Antibody Fv variants against a DUF6950 domain-containing protein

The surface that this antibody Fv covered on its target, a DUF6950 domain-containing protein, consisted mostly of strands and loops, with hydrophobic and aromatic side chains lying among charged ones. All structures and effects described here came from structure prediction rather than measurement, and real binding may differ.

Target sequence: MSGRFHPAVERARARWRSEPFAWGAADCIISVCDYLLDRTGIDPAAPWRGSYCTPEGAEAICLRHGAALGLMRHGMARAGFVPGEPVPGAAVVVDMFGHEITGIFLGGRQTMLRLEGRGLVDWPAPVLEAWPCA

Starting Fv: VH: QVQLVQSGAEVKKPGASVKVSCKGSGYSIDYYGTHWVRQAPGQRLEWIGEIIPILNSTRYNQKFKGRVTLTVDISASTAYMELSSLRSEDTAVYYCARQAEPETGLDIWGQGTLVTVSS VL: DVVMTQSPLSLPVTPGEPASISCRSSQSLLYSRGYNYFNWYLQKPGQSPQLLIYGASNRFSGVPDRFSGSGSGTDFTLKISRVEAEDVGVYYCMQNFQGTGTFGQGTKVEIK

Here is the predicted structure of the unmutated complex.
């Protein structure tokens, strides 16, 4: 994974590399929503930001919307983001071994993820849904 | 060459436990799903569970009622399946298998480990 | 609790003839971008299972082109265009949707 990314993507990568994962503050969903807030000024996580701080709390909020994909669809629709093709810099939900994980699409079937205990990981996972930032 | 090599056959009495090892070579076990599947004599393949170290995730077939534990020793490149409170119906060949990506299914299988449970 | 149902369960064949195996899932295995979480395996006598087809229709590396998979959602088919003696064994369909696994009952293919 070479080449330059949009400045907001590079800032997110730096943060995910250097700052620890934390449920509710710096998990995969909140981190992608932080990126969108940084890039666009709009926070798709506004309806649930600050409402949990544990993995059980994260699971509970996701289950109210079916799963992580349902929660992201809810927040993105309320924020006015329209689904589209996965272009570099798009917010995405991917399938990682049957787990729905949010990330930022990099192109070339690669998605950057923020994983508990691992931090920044670039991973080739099927994209379930994408929101281009344009 | 990517391969999975399992520990040898085991004979156990009812109520005992067994721990089967599955050593992966030619790839990093950390980044792949490892599944466990068993086959009782004359029966279909039966999924036991999966462990995905990079996600810090384990999932189990409910049938085993908390009797199965999956672990991975990343530094030894070895996955383990421990099955406790053994019963005669647990007599089977136990396989480990790698899932490279969600799209590829279980692409590499171990040779199988026969576990015989008899009094 | 996904149930996978294979048909037929036994399939005697004559070498050189076509063979077809069906598998039905109790729920759709099609995900939002058109991918089916459905695979076919062959277990030859005395061997471990081996992957034949993934994603319903993609041949795994090294699998002869006489094997083809088709179908989507709940109904899937494996075809062997011309059965060879080495194709005997038990064929299993499998779903791996949402991080669980379920195999079908198996279809025993044997030379008549």
């Amino acid at each position: 994974m070479s080449g330059r990314f949009h400045p907001a993507v590079e800032r997110a990568r730096a943060r995910w590399r250097s700052e620890p994962f934390a449920w509710g503050a710096a998990d995969c969903i909140i981190s992608v929503c932080d990126y969108l807030l940084d890039r666009t000024g709009i926070d798709p996580a506004a309806p649930w930001r600050g409402s949990y701080c544990t993995p059980e709390g994260a699971e509970a909020i996701c289950l109210r919307h079916g799963a992580a994909l349902g929660l992201m669809r809810h927040g993105m629709a309320r924020a006015g983001f329209v689904p589209g093709e996965p272009v570099p810099g798009a917010a995405v939900v991917v399938d990682m071994f049957g787990h729905e994980i949010t990330g930022i699409f990099l192109g070339g079937r690669q998605t950057m993820l923020r994983l508990e205990g691992r931090g920044l990981v670039d991973w080739p996972a099927p994209v379930l849904e994408a929101w281009p930032c344009a | 060459q990517v391969q999975l090599v399992q520990s040898g056959a085991e004979v156990k009495k009812p109520g005992a436990s067994v721990k089967v090892s599955c050593k992966g070579s030619g790839y990093s076990i950390d980044y792949y799903g490892t599944h466990w599947v068993r086959q009782a004599p004359g029966q279909r393949l039966e999924w036991i569970g999966e462990i995905i170290p990079i996600l810090n995730s384990t999932r189990y077939n409910q049938k085993f009622k908390g009797r199965v534990t999956l672990t991975v020793d990343i530094s030894a490149s070895t996955a383990y399946m421990e099955l406790s409170s053994l019963r005669s119906e647990d007599t089977a060949v136990y396989y480990c298998a790698r899932q490279a990506e969600p799209e590829t299914g279980l692409d590499i299988w171990g040779q199988g480990t026969l576990v015989t449970v008899s009094s | 609790d996904v149930v996978m149902t294979q048909s037929p369960l036994s399939l005697p064949v004559t070498p050189g003839e076509p063979a077809s195996i069906s598998c039905r899932s109790s729920q759709s295995l099609l995900y939002s971008r058109g991918y089916n979480y459905f695979n076919w395996y062959l277990q030859k006598p005395g061997q471990s299972p081996q992957l034949l087809i993934y994603g319903a229709s993609n041949r795994f590396s090294g699998v002869p082109d006489r094997f083809s998979g088709s179908g989507s959602g709940t109904d899937f088919t494996l075809k062997i265009s011309r059965v060879e003696a080495e194709d005997v064994g038990v064929y299993y369909c499998m779903q791996n949707f949402q991080g669980t696994g379920t195999f079908g009952q198996g279809t025993k293919v044997e030379i008549k």

Numbering is sequential along each chain, and binder residues are marked VH or VL. Each variant was compared with the parent, the best design up to that point.

The first variant combined VH L55S and VH R59H in CDR-H2 with VL S32I in CDR-L1, and was predicted to bind worse. In the parent, VH L55 lay against target M96, F97, H99 and L115, VH R59 hydrogen-bonded to target H99, and VL S32 grazed target L128. The variant could not be placed reliably on the target. Losing the leucine's hydrophobic packing was a plausible cause, though no mutation was tested alone.

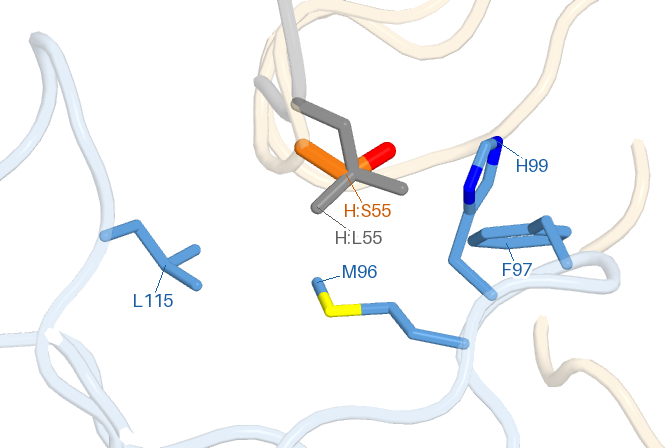
VH L55S, with the old side chain in gray, the new one in orange, and target M96, F97, H99 and L115 in blue. These views use one predicted model apiece and draw its polar contacts as dashes; some don't hold up in repeat predictions, and the text doesn't count them.

VH E103R, in CDR-H3, gave a predicted gain and was carried forward. The glutamate had formed a salt bridge with target R109, whereas the arginine paired with target D95, and both rested against target P126. A positive charge probably suited the surroundings of that aspartate better.

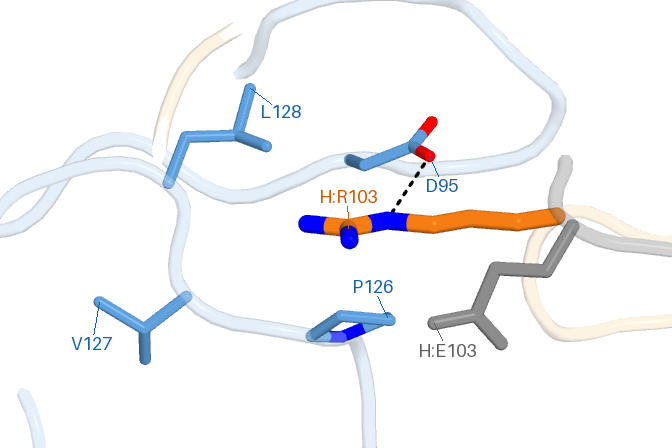
VH E103R near target D95, P126, V127 and L128, with the old binder laid onto the new pose.

Next door, VH P102T was predicted to bind better and became the parent. The proline had leaned on target P126. Threonine packed against target D95 and hydrogen-bonded to the backbone of target D95 and F97. Its hydroxyl and backbone NH, both absent from proline, likely helped it engage this stretch of main chain.

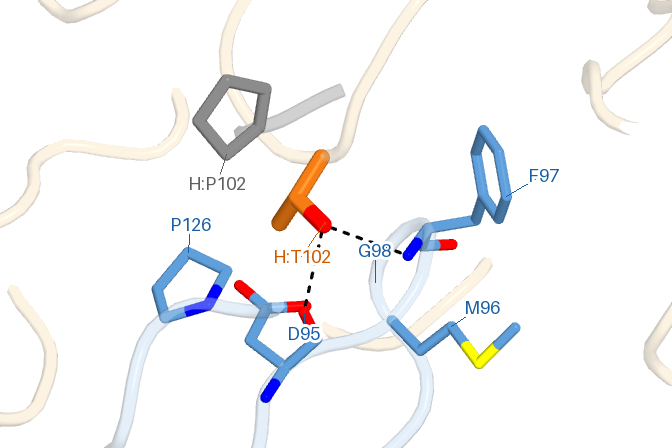
VH P102T with target D95, M96, F97, G98 and P126.

VH I54R, in CDR-H2, brought a large predicted loss. The isoleucine had nestled among target M96, R118 and W123, and with arginine no dependable binding arrangement emerged. A long, charged side chain presumably fitted this largely nonpolar site poorly, and may also have repelled target R118.

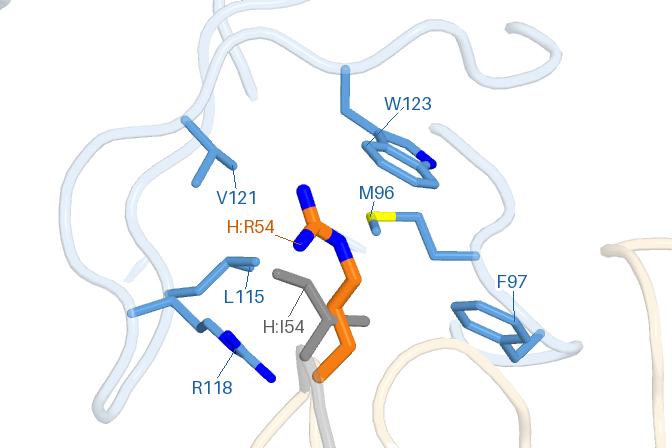
VH I54R among target M96, L115, R118 and W123.

In the same loop, VH N56L left predicted binding about the same and was not kept. A hydrogen bond to target E116 gave way to packing against target E116 and G117, while the VH P53 backbone lost its hydrogen bond to target R118. The new packing may have roughly offset the lost polar contacts.

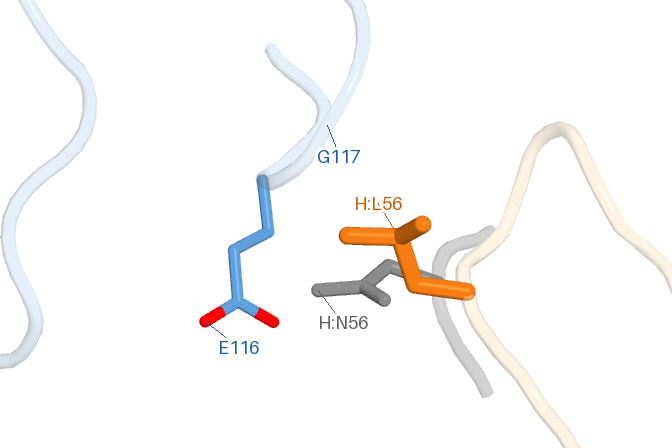
VH N56L beside target E116 and G117.

A variant carrying VH Y31S in CDR-H1, VH T102P in CDR-H3 and VL R33K in CDR-L1 was predicted to bind worse. VH S31 still met target W123, but the restored proline gave up the threonine's hydrogen bonds. VL K33 only brushed target V127 and L128, where arginine had bonded to the backbone of the first and packed against the second. A salt bridge appeared between VH R59 and target E59. Given the earlier result at VH 102, the proline probably contributed to the loss.

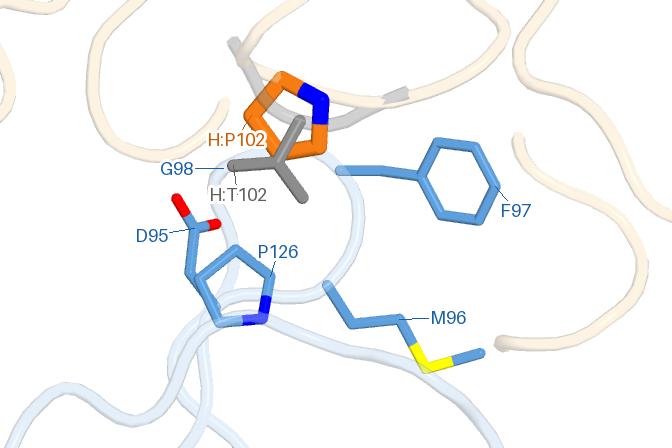
VH T102P with target D95, M96, F97, G98 and P126.

With VL R33Q, predicted binding was essentially unchanged, and the parent stayed. Glutamine kept the packing against target L128 and hydrogen-bonded to that residue's backbone instead of that of target V127. This suggested that the position did not require a positive charge.

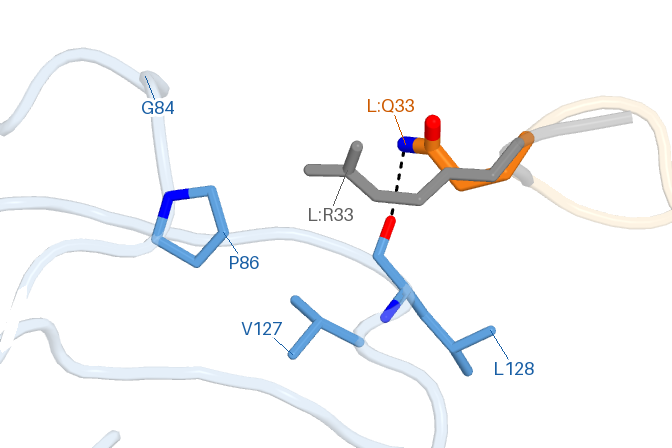
VL R33Q near target G84, P86, V127 and L128.

VH I52W, in CDR-H2, produced a predicted loss. Tryptophan lay against target F97 as isoleucine had, and other residues of the loop gained contacts with target F97 and H99. However, VH Q99 came away from target F97, VH T102 stopped packing against target D95, and VL Y31 lost its hydrogen bond to target E100. The bulky ring seemed to shift the fit at the expense of the other loops.

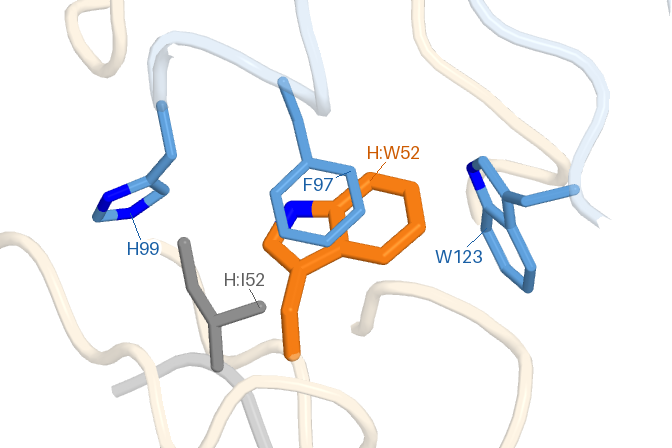
VH I52W with target F97, H99 and W123.

Together, VH I52Y, VL Y37V in CDR-L1 and VL Q98N in CDR-L3 were predicted to bind far worse. VH Y52 still reached target F97, but valine lost the hydrogen bond and packing that VL Y37 had made with target D95, and VL N98 held no lasting contact. Among other shifts, VL Y31 moved its hydrogen bond from target E100 to target D95, and VH R103 left target P126. Both the added bulk and the missing VL tyrosine could have contributed.

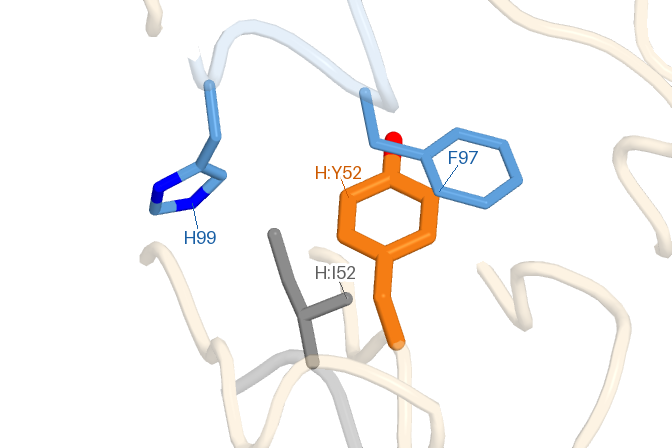
VH I52Y beside target F97 and H99.

VL F38L, in CDR-L1, made little predicted difference and was dropped. Neither side chain touched the target consistently, which probably explained the tolerance. The neighboring VL Y37 lost its packing against target D95 but retained its hydrogen bond.

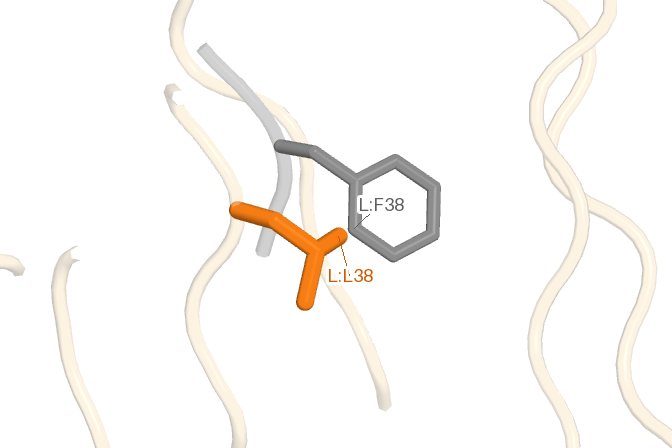
VL F38L, with no target residue near enough to be drawn.

The VL Q98Y variant was predicted to bind worse. Glutamine had only skimmed target A67, G98 and E100, and tyrosine found no stable partner, while VH R103 lost its packing against target P126. These small changes did not clearly explain the result.

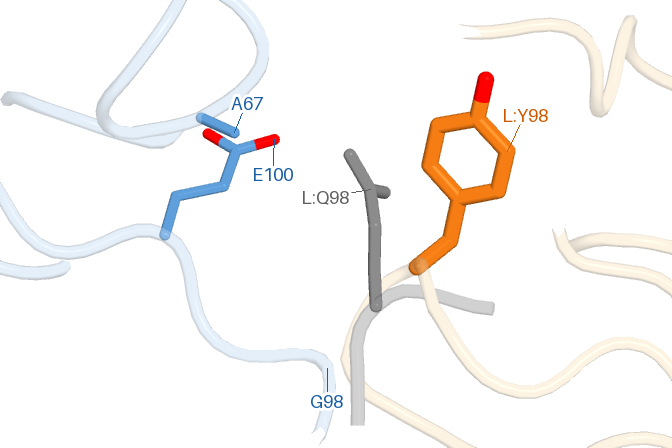
VL Q98Y near target A67, G98 and E100.

VL Y31N, in CDR-L1, was predicted to bind about as well as the parent, which was retained. The tyrosine had packed against target L69, E100 and L128 and hydrogen-bonded to target E100, whereas asparagine scarcely reached target D95 and L128. Those tyrosine contacts apparently contributed less than their extent suggested.

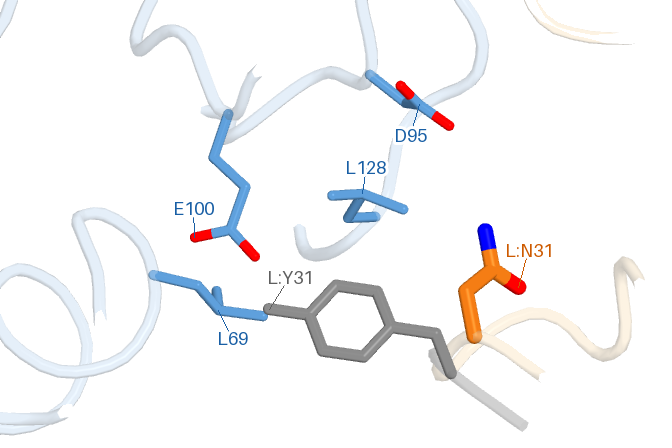
VL Y31N with target L69, D95, E100 and L128.

VH E101S, in CDR-H3, yielded a predicted gain and entered the parent. Both side chains made only glancing contact with target F97. Elsewhere, VH I54 gained packing against target F97 and VL Q98 formed a backbone-to-backbone hydrogen bond with target G98, while VH T102 lost its bonds to the target backbone. A smaller, uncharged residue may have let the loops settle more favorably, so the benefit was probably indirect.

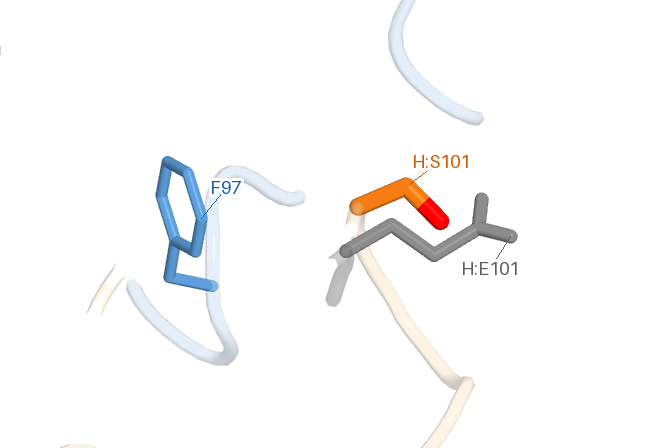
VH E101S beside target F97.

For VH I52L, the result was a large predicted loss. Leucine still met target F97, but VH I54 no longer did, VH R103 lost its salt bridge with target D95, and VL Y31 stopped packing against target E100. Hydrogen bonds regained by VH R59 and VH T102 did not compensate. The contacts hardly accounted for so large an effect, but since leucine matches isoleucine in size, branching and shape appeared to matter here as well as bulk.

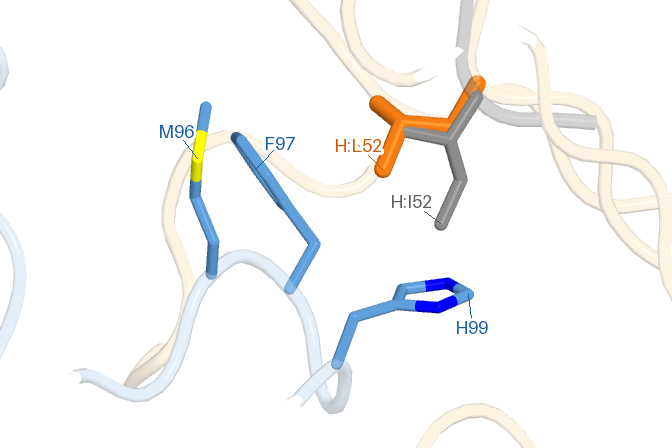
VH I52L with target M96, F97 and H99.

With VL Y37N, the Fv was predicted to bind worse. The tyrosine's hydrogen bond and packing with target D95 disappeared and, among other rearrangements, VL Y31 let go of target E100. Asparagine can form hydrogen bonds, but like valine it was probably too short to reach the aspartate.

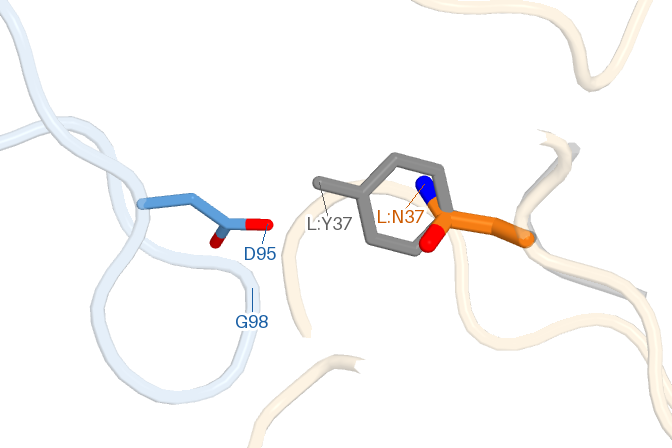
VL Y37N near target D95 and G98.

VH Y31R, VH Y32S and VH G33A, made together in CDR-H1, gave a predicted gain, and all were carried forward. VH R31 lay against target W123 as the tyrosine had, and VH 32 remained marginal. The methyl group of VH A33 packed against target F97, which glycine had hardly reached. VH T102 recovered its bonds to the target backbone, although the VH R103 salt bridge and some packing by VH I54 and VL Y31 were lost. The alanine may have filled a small gap, but its effect could not be separated from the others.

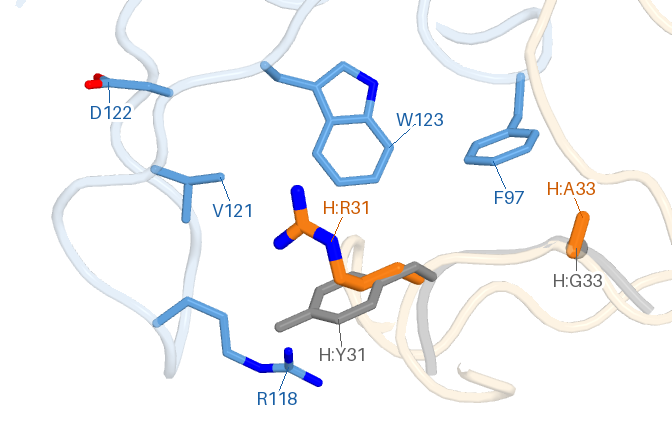
VH Y31R and VH G33A with target F97, R118, V121, D122 and W123.

The VH I54Q variant was predicted to bind far worse. Glutamine touched the same target residues as isoleucine, M96, R118 and W123, so the contacts alone offered no explanation. Taken with the arginine variant, the result suggested a cost for burying a polar group at this site.

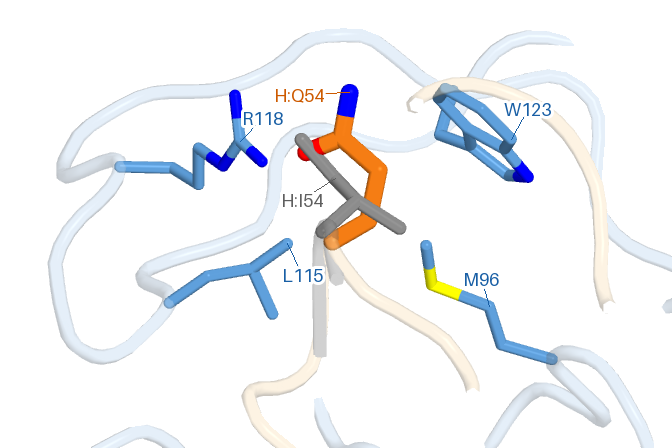
VH I54Q among target M96, L115, R118 and W123.

The best design overall carried Y31R, Y32S, G33A, E101S, P102T and E103R in VH, with VL unchanged. It was predicted to bind far better than the starting Fv, and its interface was modelled with confidence.

Final Fv: VH: QVQLVQSGAEVKKPGASVKVSCKGSGYSIDRSATHWVRQAPGQRLEWIGEIIPILNSTRYNQKFKGRVTLTVDISASTAYMELSSLRSEDTAVYYCARQASTRTGLDIWGQGTLVTVSS VL: DVVMTQSPLSLPVTPGEPASISCRSSQSLLYSRGYNYFNWYLQKPGQSPQLLIYGASNRFSGVPDRFSGSGSGTDFTLKISRVEAEDVGVYYCMQNFQGTGTFGQGTKVEIK

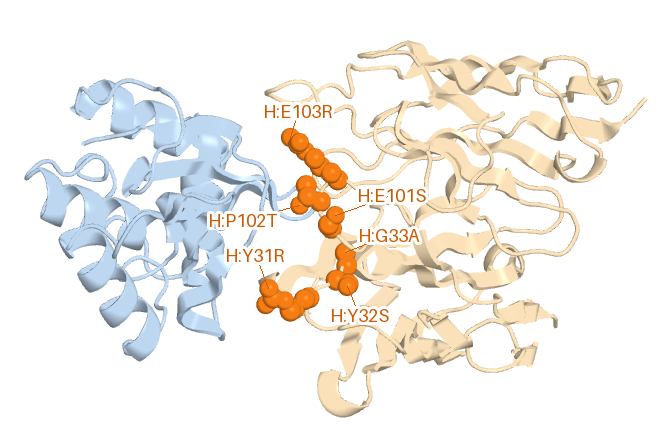
The whole final complex, with the target in pale blue, the binder in pale orange and side chains that differ from the start as orange spheres.

Against this target, the predictions favored a closely fitted hydrophobic CDR-H2, with isoleucine at VH 52 against target F97 and at VH 54 against target M96, R118 and W123. Leucine at VH 55 and alanine at VH 33 extended that packing, though each was varied only in combination. In CDR-H3 they favored a small neutral serine at VH 101, a threonine able to bond to the target backbone at VH 102, and arginine over glutamate at VH 103, even though its salt bridge did not persist. In VL they favored a tyrosine at position 37, long enough to hydrogen-bond to target D95.

VH 56, VL 31, VL 33 and VL 38 each tolerated a substitution with little predicted effect. The predictions argued against polar or charged residues at VH 54, larger or differently branched ones at VH 52, proline at VH 102, short side chains at VL 37 and tyrosine at VL 98.